# Side-chain swaps in a nanobody against ribosomal protein uL30

The target is bacterial large ribosomal subunit protein uL30.

Target sequence: MNGHLVKEAKAPLYKVKHAKGDKPYQLSDKKIKVTLVKSTIGCLKVQQRTVEALGLKKIRSFKILNDNDAVRGMIFRVKHLVTVEELK

Starting nanobody, numbered sequentially: QVQLVESGGGLVQAGDSLRLSCAASGRTSEIYIMGWFRQAPGKERERVASISSRSGRTDYADSVKGRFTISRDNAKRTLYLQMNTLKPEDTAVYYCAASAGPFTMYWGQGTQVTVSS

A model of the two together, with the target as the first chain:
Amino acid sequence: MNGHLVKEAKAPLYKVKHAKGDKPYQLSDKKIKVTLVKSTIGCLKVQQRTVEALGLKKIRSFKILNDNDAVRGMIFRVKHLVTVEELK
Amino acid sequence: QVQLVESGGGLVQAGDSLRLSCAASGRTSEIYIMGWFRQAPGKERERVASISSRSGRTDYADSVKGRFTISRDNAKRTLYLQMNTLKPEDTAVYYCAASAGPFTMYWGQGTQVTVSS
Repeated sequence: MNGHLVKEAKAPLYKVKHAKGDKPYQLSDKKIKVTLVKSTIGCLKVQQRTVEALGLKKIRSFKILNDNDAVRGMIFRVKHLVTVEELK
Repeated sequence: QVQLVESGGGLVQAGDSLRLSCAASGRTSEIYIMGWFRQAPGKERERVASISSRSGRTDYADSVKGRFTISRDNAKRTLYLQMNTLKPEDTAVYYCAASAGPFTMYWGQGTQVTVSS
């Protein structure tokens, strides 16, 4: 069984403008808090699976996750269902 | 599980060079990025350099550009940080780190680098 859930993307979730060649891909020790604020009922199946992969089970539940490209890509896919708080 | 073990730290004088090594062992096939962080006393930990396993692209903090070089030896599963023209402000504990997935980040125990005037 292969991991076909989500392709890794080089671009982060936010529209981050980089000068040519710098910081195109970063390792971060930062955390983000992701909170599910809307029901997944009636959403596309891929959106429901993305919320599940983030570990969010109920409205108002949250997870503190590593701030990396993979996590930000998942959040982007469900940005209408979640809120994000950057932590130090 | 992945284990990361740093080596190569020590006490040096300003202007000297030092090379840090980070040996990775265990289930390393899922690591997609590795790098170095450092933390000086009383300061927040900061990223120093990183290298992508997939593309080989590197990235450096502005404070070390041109002085430090990150590299990997794929055969030995070892990450290096070559630190040239060391300055007292480079004094810190240096940590090797690796990310193997959206939720998984591994850390070494750190190696002390002290640069005296």

All structures and outcomes here come from computation, with nothing measured by experiment.

## Design 1: serine 55 to arginine, aspartate 59 to proline

Both swaps fall in the binder's CDR2 loop. The starting nanobody cannot be placed reliably on the target, so neither old residue has known partners. The predicted binding verdict is neutral. Placement stays uncertain, and the parent sequence is kept.

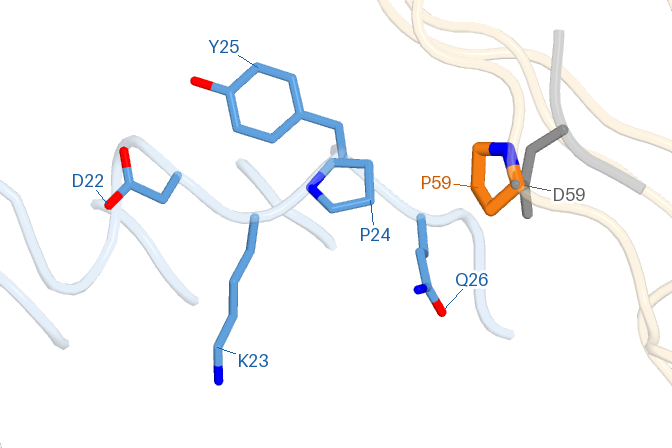
Aspartate 59 to proline, with the old side chain gray, the new one orange and target residues Asp22 through Gln26 blue. Throughout, dashed lines are the polar contacts of just the one model drawn; a bond that most other predictions lack is treated as absent in the text.

## Design 2: serine 50 to arginine, serine 99 to alanine

These serines, in CDR2 and CDR3, have no assignable contacts. Under the swaps, predicted affinity moves downward. The model again finds no dependable binding mode, so contacts cannot explain the loss.

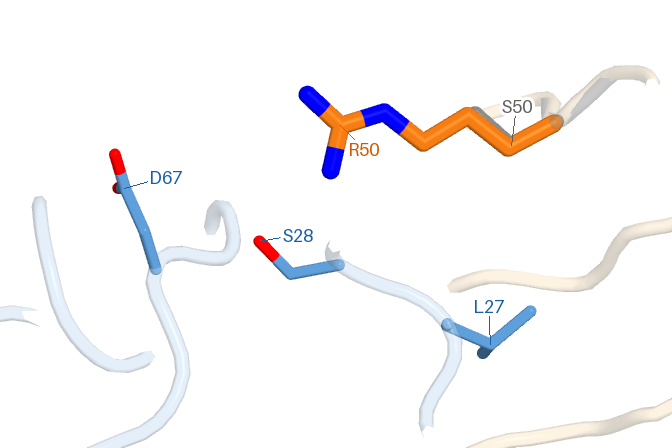
Serine 50 to arginine, with the old binder overlaid on the new pose, and target Leu27, Ser28 and Asp67.

## Design 3: aspartate 59 to proline, threonine 104 to valine

Asp59 in CDR2 and Thr104 in CDR3 also lack known partners. The mutant is expected to bind less avidly than the parent sequence. Both swaps remove polar groups, but the complex is too uncertain to suggest why that might matter.

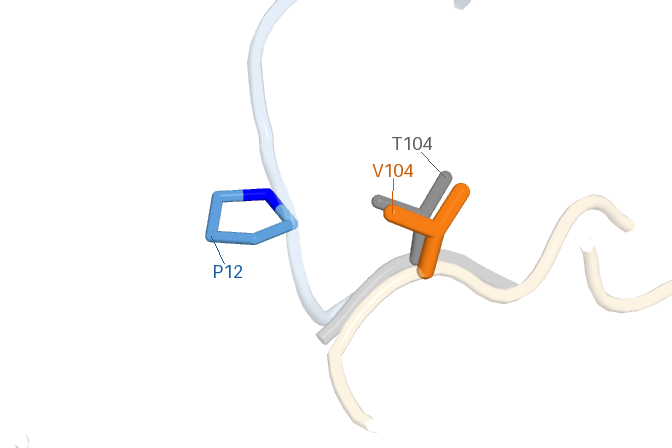
Threonine 104 to valine, with the old binder overlaid on the new pose, and target Pro12.

## Design 4: tyrosine 32 to arginine, proline 102 to histidine

Neither Tyr32 in CDR1 nor Pro102 in CDR3 has an established contact. The computed verdict is unfavorable. No trustworthy interface emerges to explain it, and the starting sequence remains the parent.

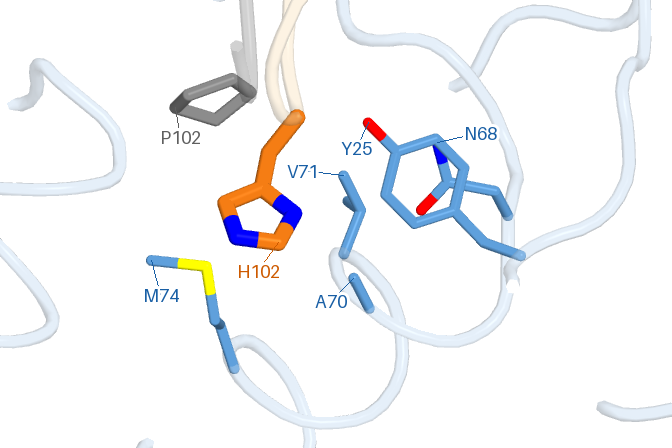
Proline 102 to histidine, with target Tyr25, Asn68, Ala70, Val71 and Met74.

## Design 5: tyrosine 32 to glutamate, methionine 105 to glutamine

Tyr32 and CDR3's Met105 are largely nonpolar residues, so far without defined partners. With these swaps, predicted affinity climbs sharply, and both enter the parent sequence.

The binder now has a credible position. Glu32 forms a salt bridge with the target's Lys23 and a hydrogen bond to its Tyr25. Gln105 rests against target Leu27 and hydrogen-bonds to the backbone of target Ser28. Polar bonds need specific geometry, so these probably help fix the binder's orientation, though neither swap can be credited alone.

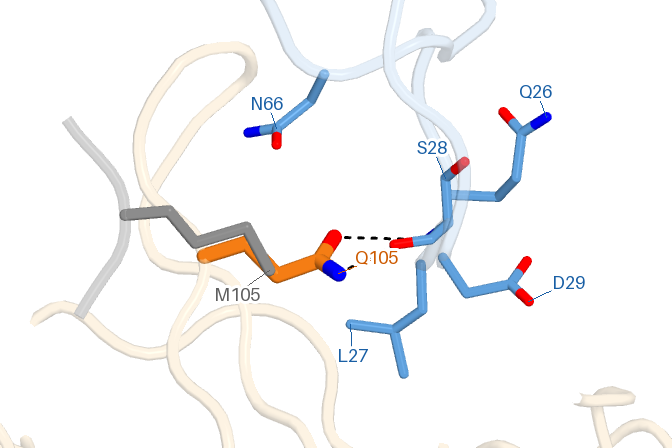
Methionine 105 to glutamine, with target Gln26 through Asp29 and Asn66.

## Design 6: serine 52 to asparagine, serine 99 to alanine

Ser52 in CDR2 makes no lasting contact, while Ser99 grazes the target's Tyr25 and Leu27. This mutant should bind more avidly than the parent sequence, by prediction, and both swaps are carried forward.

Asn52 has no stable partner either, and Ala99 just brushes target Leu27. Elsewhere, binder Arg54 no longer lies close to target Lys23. Separating those positive charges may help, as may removing a hydroxyl beside a leucine.

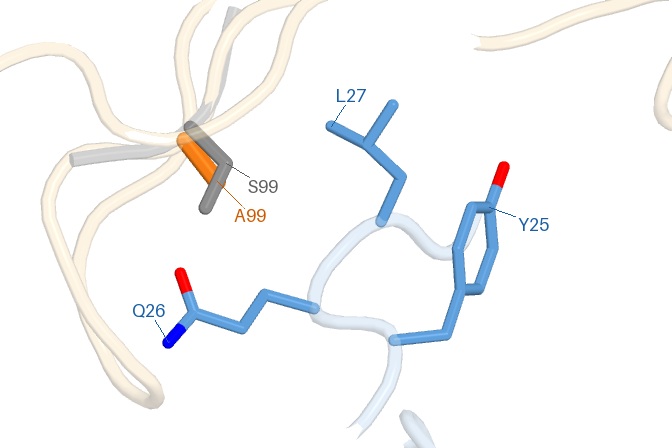
Serine 99 to alanine, with target Tyr25, Gln26 and Leu27.

## Design 7: glutamate 32 to aspartate, proline 102 to phenylalanine

Glu32 pairs with the target's Lys23. Pro102 lies against target Ala70, its backbone hydrogen-bonded to target Asn68. The predicted verdict is strongly unfavorable.

The binder shifts, and both polar links disappear. Asp32 touches and hydrogen-bonds to target Tyr25, while Phe102 meets target Tyr25, Ala70 and Met74. Aspartate may be too short for the salt bridge, and losing proline's rigidity may reshape CDR3.

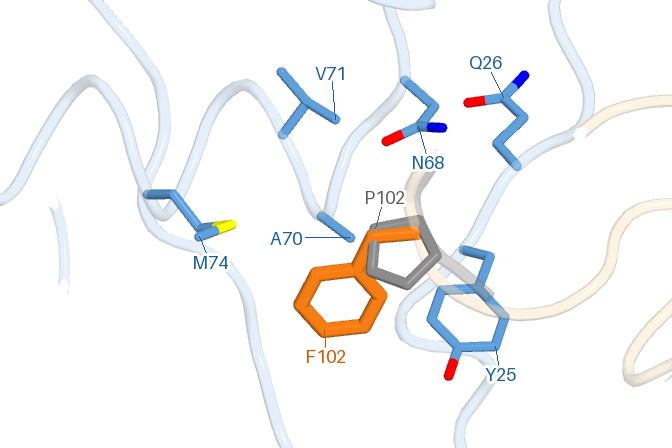
Proline 102 to phenylalanine, with target Tyr25, Gln26, Asn68, Ala70, Val71 and Met74.

## Design 8: alanine 99 to serine, glutamine 105 to glutamate

Ala99 skims the target's Leu27, while Gln105 leans on it and bonds to the target's Ser28 backbone. Modelled affinity drops steeply, and the binder loses its defined position.

Serine at 99 was compatible with a credible complex in design 5, so suspicion falls on Glu105. Unlike glutamine, a charged glutamate side chain cannot donate a hydrogen bond, and it is costly to bury beside a leucine.

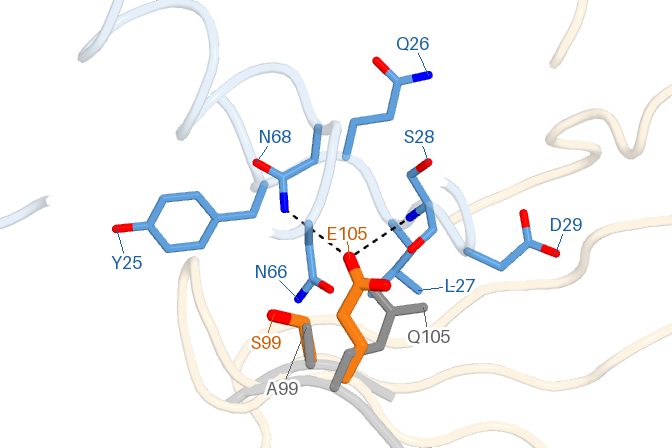
Glutamine 105 to glutamate and alanine 99 to serine, with target Tyr25 through Asp29, Asn66 and Asn68.

## Design 9: glutamate 32 to asparagine, alanine 99 to tyrosine

Glu32 holds the salt bridge to target Lys23, and Ala99 sits at the edge of target Leu27. The mutant is predicted to bind far less avidly than the parent sequence. No reliable placement survives. Asparagine has no charge to offer the lysine, and tyrosine may be too bulky for alanine's space.

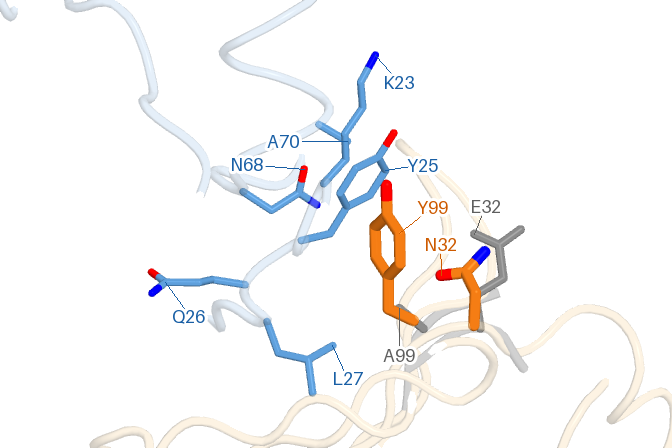
Alanine 99 to tyrosine and glutamate 32 to asparagine, with target Lys23, Tyr25 through Leu27, Asn68 and Ala70.

## Design 10: alanine 97 to proline, alanine 99 to valine

Both CDR3 alanines touch the target's Leu27, Ala99 only faintly. The computed verdict is heavily unfavorable.

Pro97 keeps that contact, and Val99 presses against target Tyr25 and Leu27, so the contacts alone do not explain the loss. Proline could distort the strand leading into CDR3, or branched valine could crowd the interface.

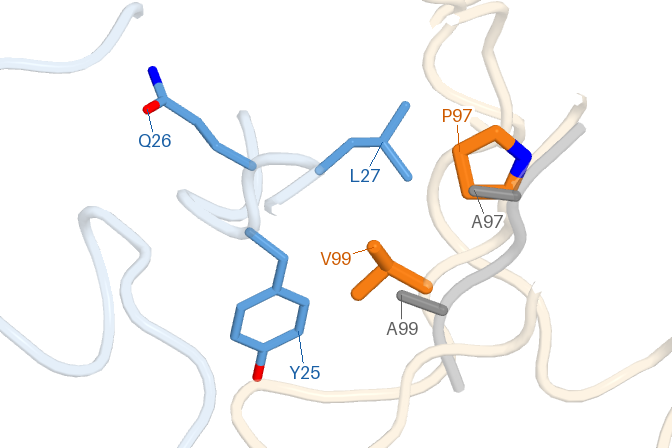
Alanine 99 to valine and alanine 97 to proline, with target Tyr25, Gln26 and Leu27.

## Design 11: isoleucine 33 to threonine, serine 50 to threonine

Ile33 in CDR1 nestles against the target's Tyr25 and Leu27, and Ser50 grazes that leucine. Under these swaps, predicted affinity declines.

Thr33 keeps target Leu27 but loses Tyr25, while Thr50 behaves like the serine. Binder Gln105 gains contact with target Asn66, without offsetting the loss. The smaller, more polar residue at 33 probably covers this hydrophobic patch less well.

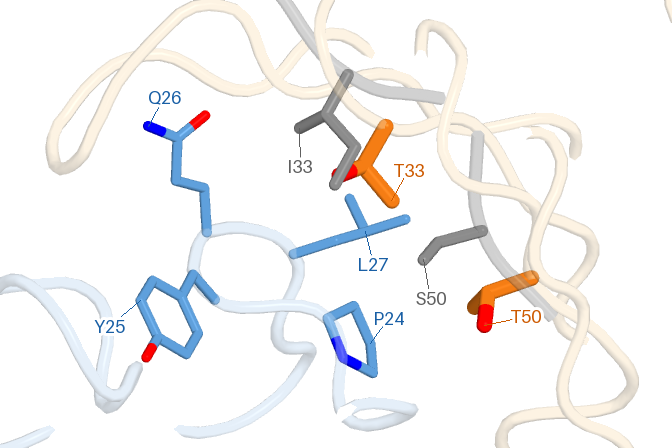
Isoleucine 33 to threonine and serine 50 to threonine, with target Pro24 through Leu27.

## Design 12: proline 102 to histidine, glutamine 105 to arginine

Pro102 engages the target's Asn68 and Ala70, and Gln105 engages its Leu27 and Ser28. The mutant is expected to bind much less avidly than the parent sequence. The model can no longer settle on a complex. Histidine may loosen the loop, while arginine brings length and charge to a site that seems to suit a neutral amide.

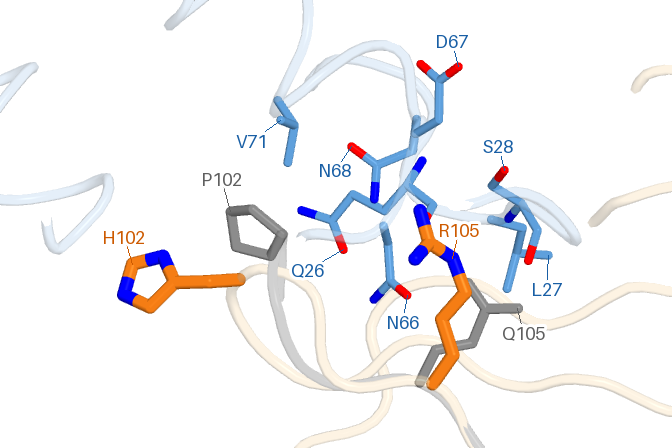
Glutamine 105 to arginine and proline 102 to histidine, overlaid on the earlier pose, with target Gln26 through Ser28, Asn66 through Asn68 and Val71.

## Design 13: phenylalanine 103 to tyrosine, glutamine 105 to phenylalanine

Phe103 in CDR3 sits among the target's Leu54, Leu65, Val71 and Met74, and Gln105 bonds to the target's Ser28 backbone. The predicted verdict is strongly unfavorable, with no dependable placement left. Tyrosine would bring a hydroxyl into a greasy pocket, and phenylalanine cannot make glutamine's side-chain hydrogen bond. Either could be responsible.

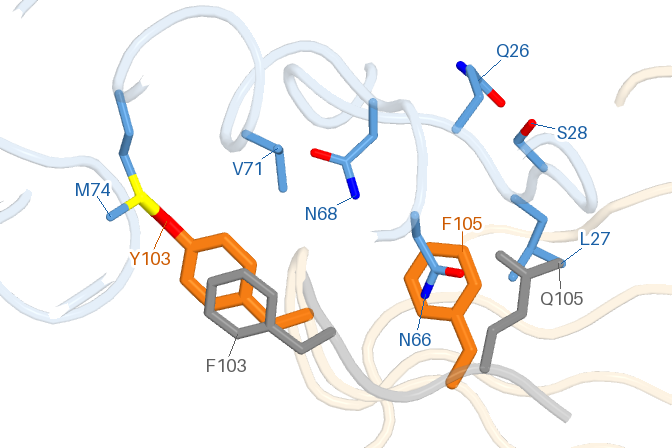
Phenylalanine 103 to tyrosine and glutamine 105 to phenylalanine, with target Gln26 through Ser28, Asn66, Asn68, Val71 and Met74.

## Design 14: glutamate 32 to leucine, alanine 99 to valine

Glu32 is paired with target Lys23, and Ala99 lightly touches target Leu27. Computed affinity falls a long way.

Leu32 lies against target Tyr25, and Val99 against both Tyr25 and Leu27. A salt bridge appears between binder Glu44 and target Lys88, but the one at 32 is gone. Hydrophobic contact seems a poor substitute for glutamate, though valine may share the blame.

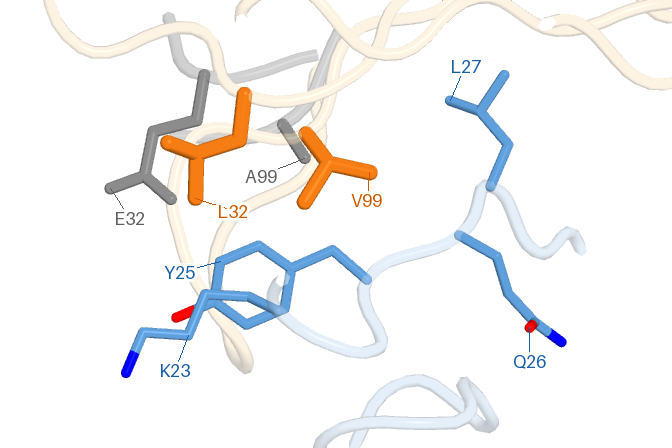
Alanine 99 to valine and glutamate 32 to leucine, with target Lys23, Tyr25, Gln26 and Leu27.

## Design 15: alanine 99 to serine, phenylalanine 103 to leucine

Ala99 brushes target Leu27, while Phe103 occupies the target's hydrophobic pocket. By prediction, this mutant binds far less avidly than the parent sequence.

Leu103 reaches only target Leu65, probably leaving the pocket underfilled. Ser99 grazes target Tyr25 and Leu27, and binder Arg54 again approaches target Lys23, as it did with serine in design 5. That repulsion may add to the cost.

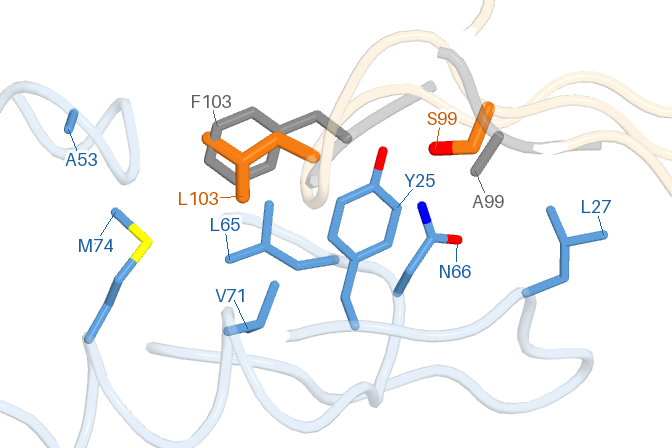
Phenylalanine 103 to leucine and alanine 99 to serine, with target Tyr25, Leu27, Ala53, Leu65, Asn66, Val71 and Met74.

## Design 16: arginine 57 to glycine, alanine 100 to valine

Arg57 in CDR2 forms a salt bridge with the target's Asp22, and Ala100 in CDR3 has no steady partner. The predicted verdict is favorable, and both swaps are kept.

Gly57 gives up the salt bridge, and Val100 only skims target Tyr25. However, binder Ile33 now touches target Gln26, Gln105 touches target Asn66, and the Phe103 backbone hydrogen-bonds to that asparagine. The benefit may be indirect, with the loops settling closer to the target.

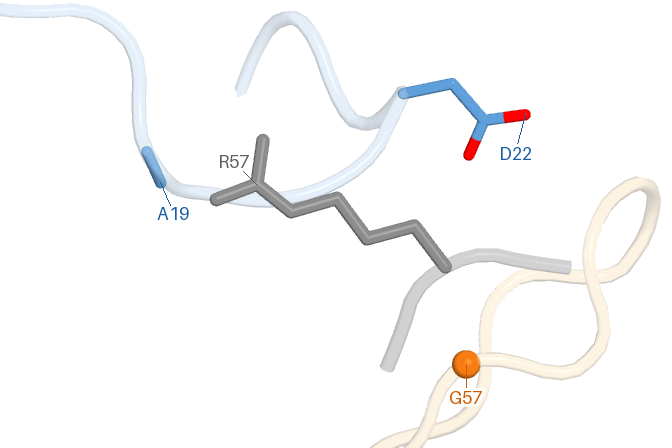
Arginine 57 to glycine, with target Ala19 and Asp22.

## What this target wants from a binder

The best design overall combines the swaps of designs 5, 6 and 16. Its complex is modelled with confidence, and its predicted binding far exceeds that of the start.

Final sequence: QVQLVESGGGLVQAGDSLRLSCAASGRTSEIEIMGWFRQAPGKERERVASINSRSGGTDYADSVKGRFTISRDNAKRTLYLQMNTLKPEDTAVYYCAAAVGPFTQYWGQGTQVTVSS

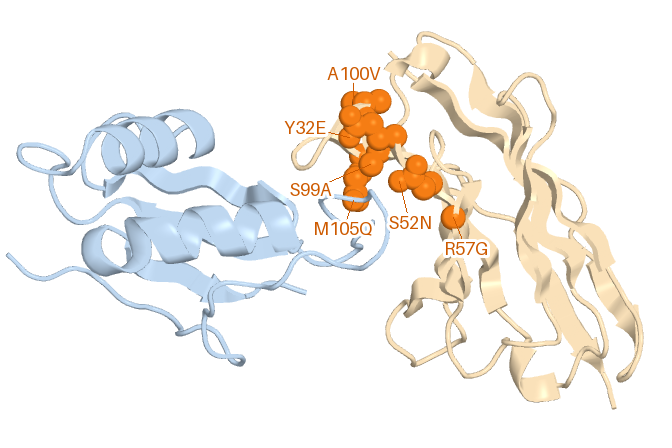
The final complex, with the target pale blue, the binder pale orange and the changed side chains as orange spheres.

The predictions favor hydrophobic cover for the target's loop around Tyr25 and Leu27, supplied by binder Ile33, framework Phe37 and small alanines at 97 and 99. In CDR3, they favor rigid Pro102, whose backbone bonds to target Asn66 and Asn68, and aromatic Phe103 against target Leu65, Val71 and Met74.

Polar positions appear selective too. Neutral Gln105 bonds to the target's Ser28 backbone. Glutamate is preferred at 32, although in the final model it hydrogen-bonds to target Tyr25 without the earlier salt bridge. Binder Asn52 and Ser55 hydrogen-bond to target Asp22, while framework Arg45 and Trp107 flank target Asp29.

Because the swaps came in pairs, individual blame is tentative. Still, the predictions argue against bulk at 99, a smaller polar residue at 33, charge or an aromatic ring at 105, positive charge near target Lys23, and replacing the binder's Glu32, Pro102 or Phe103.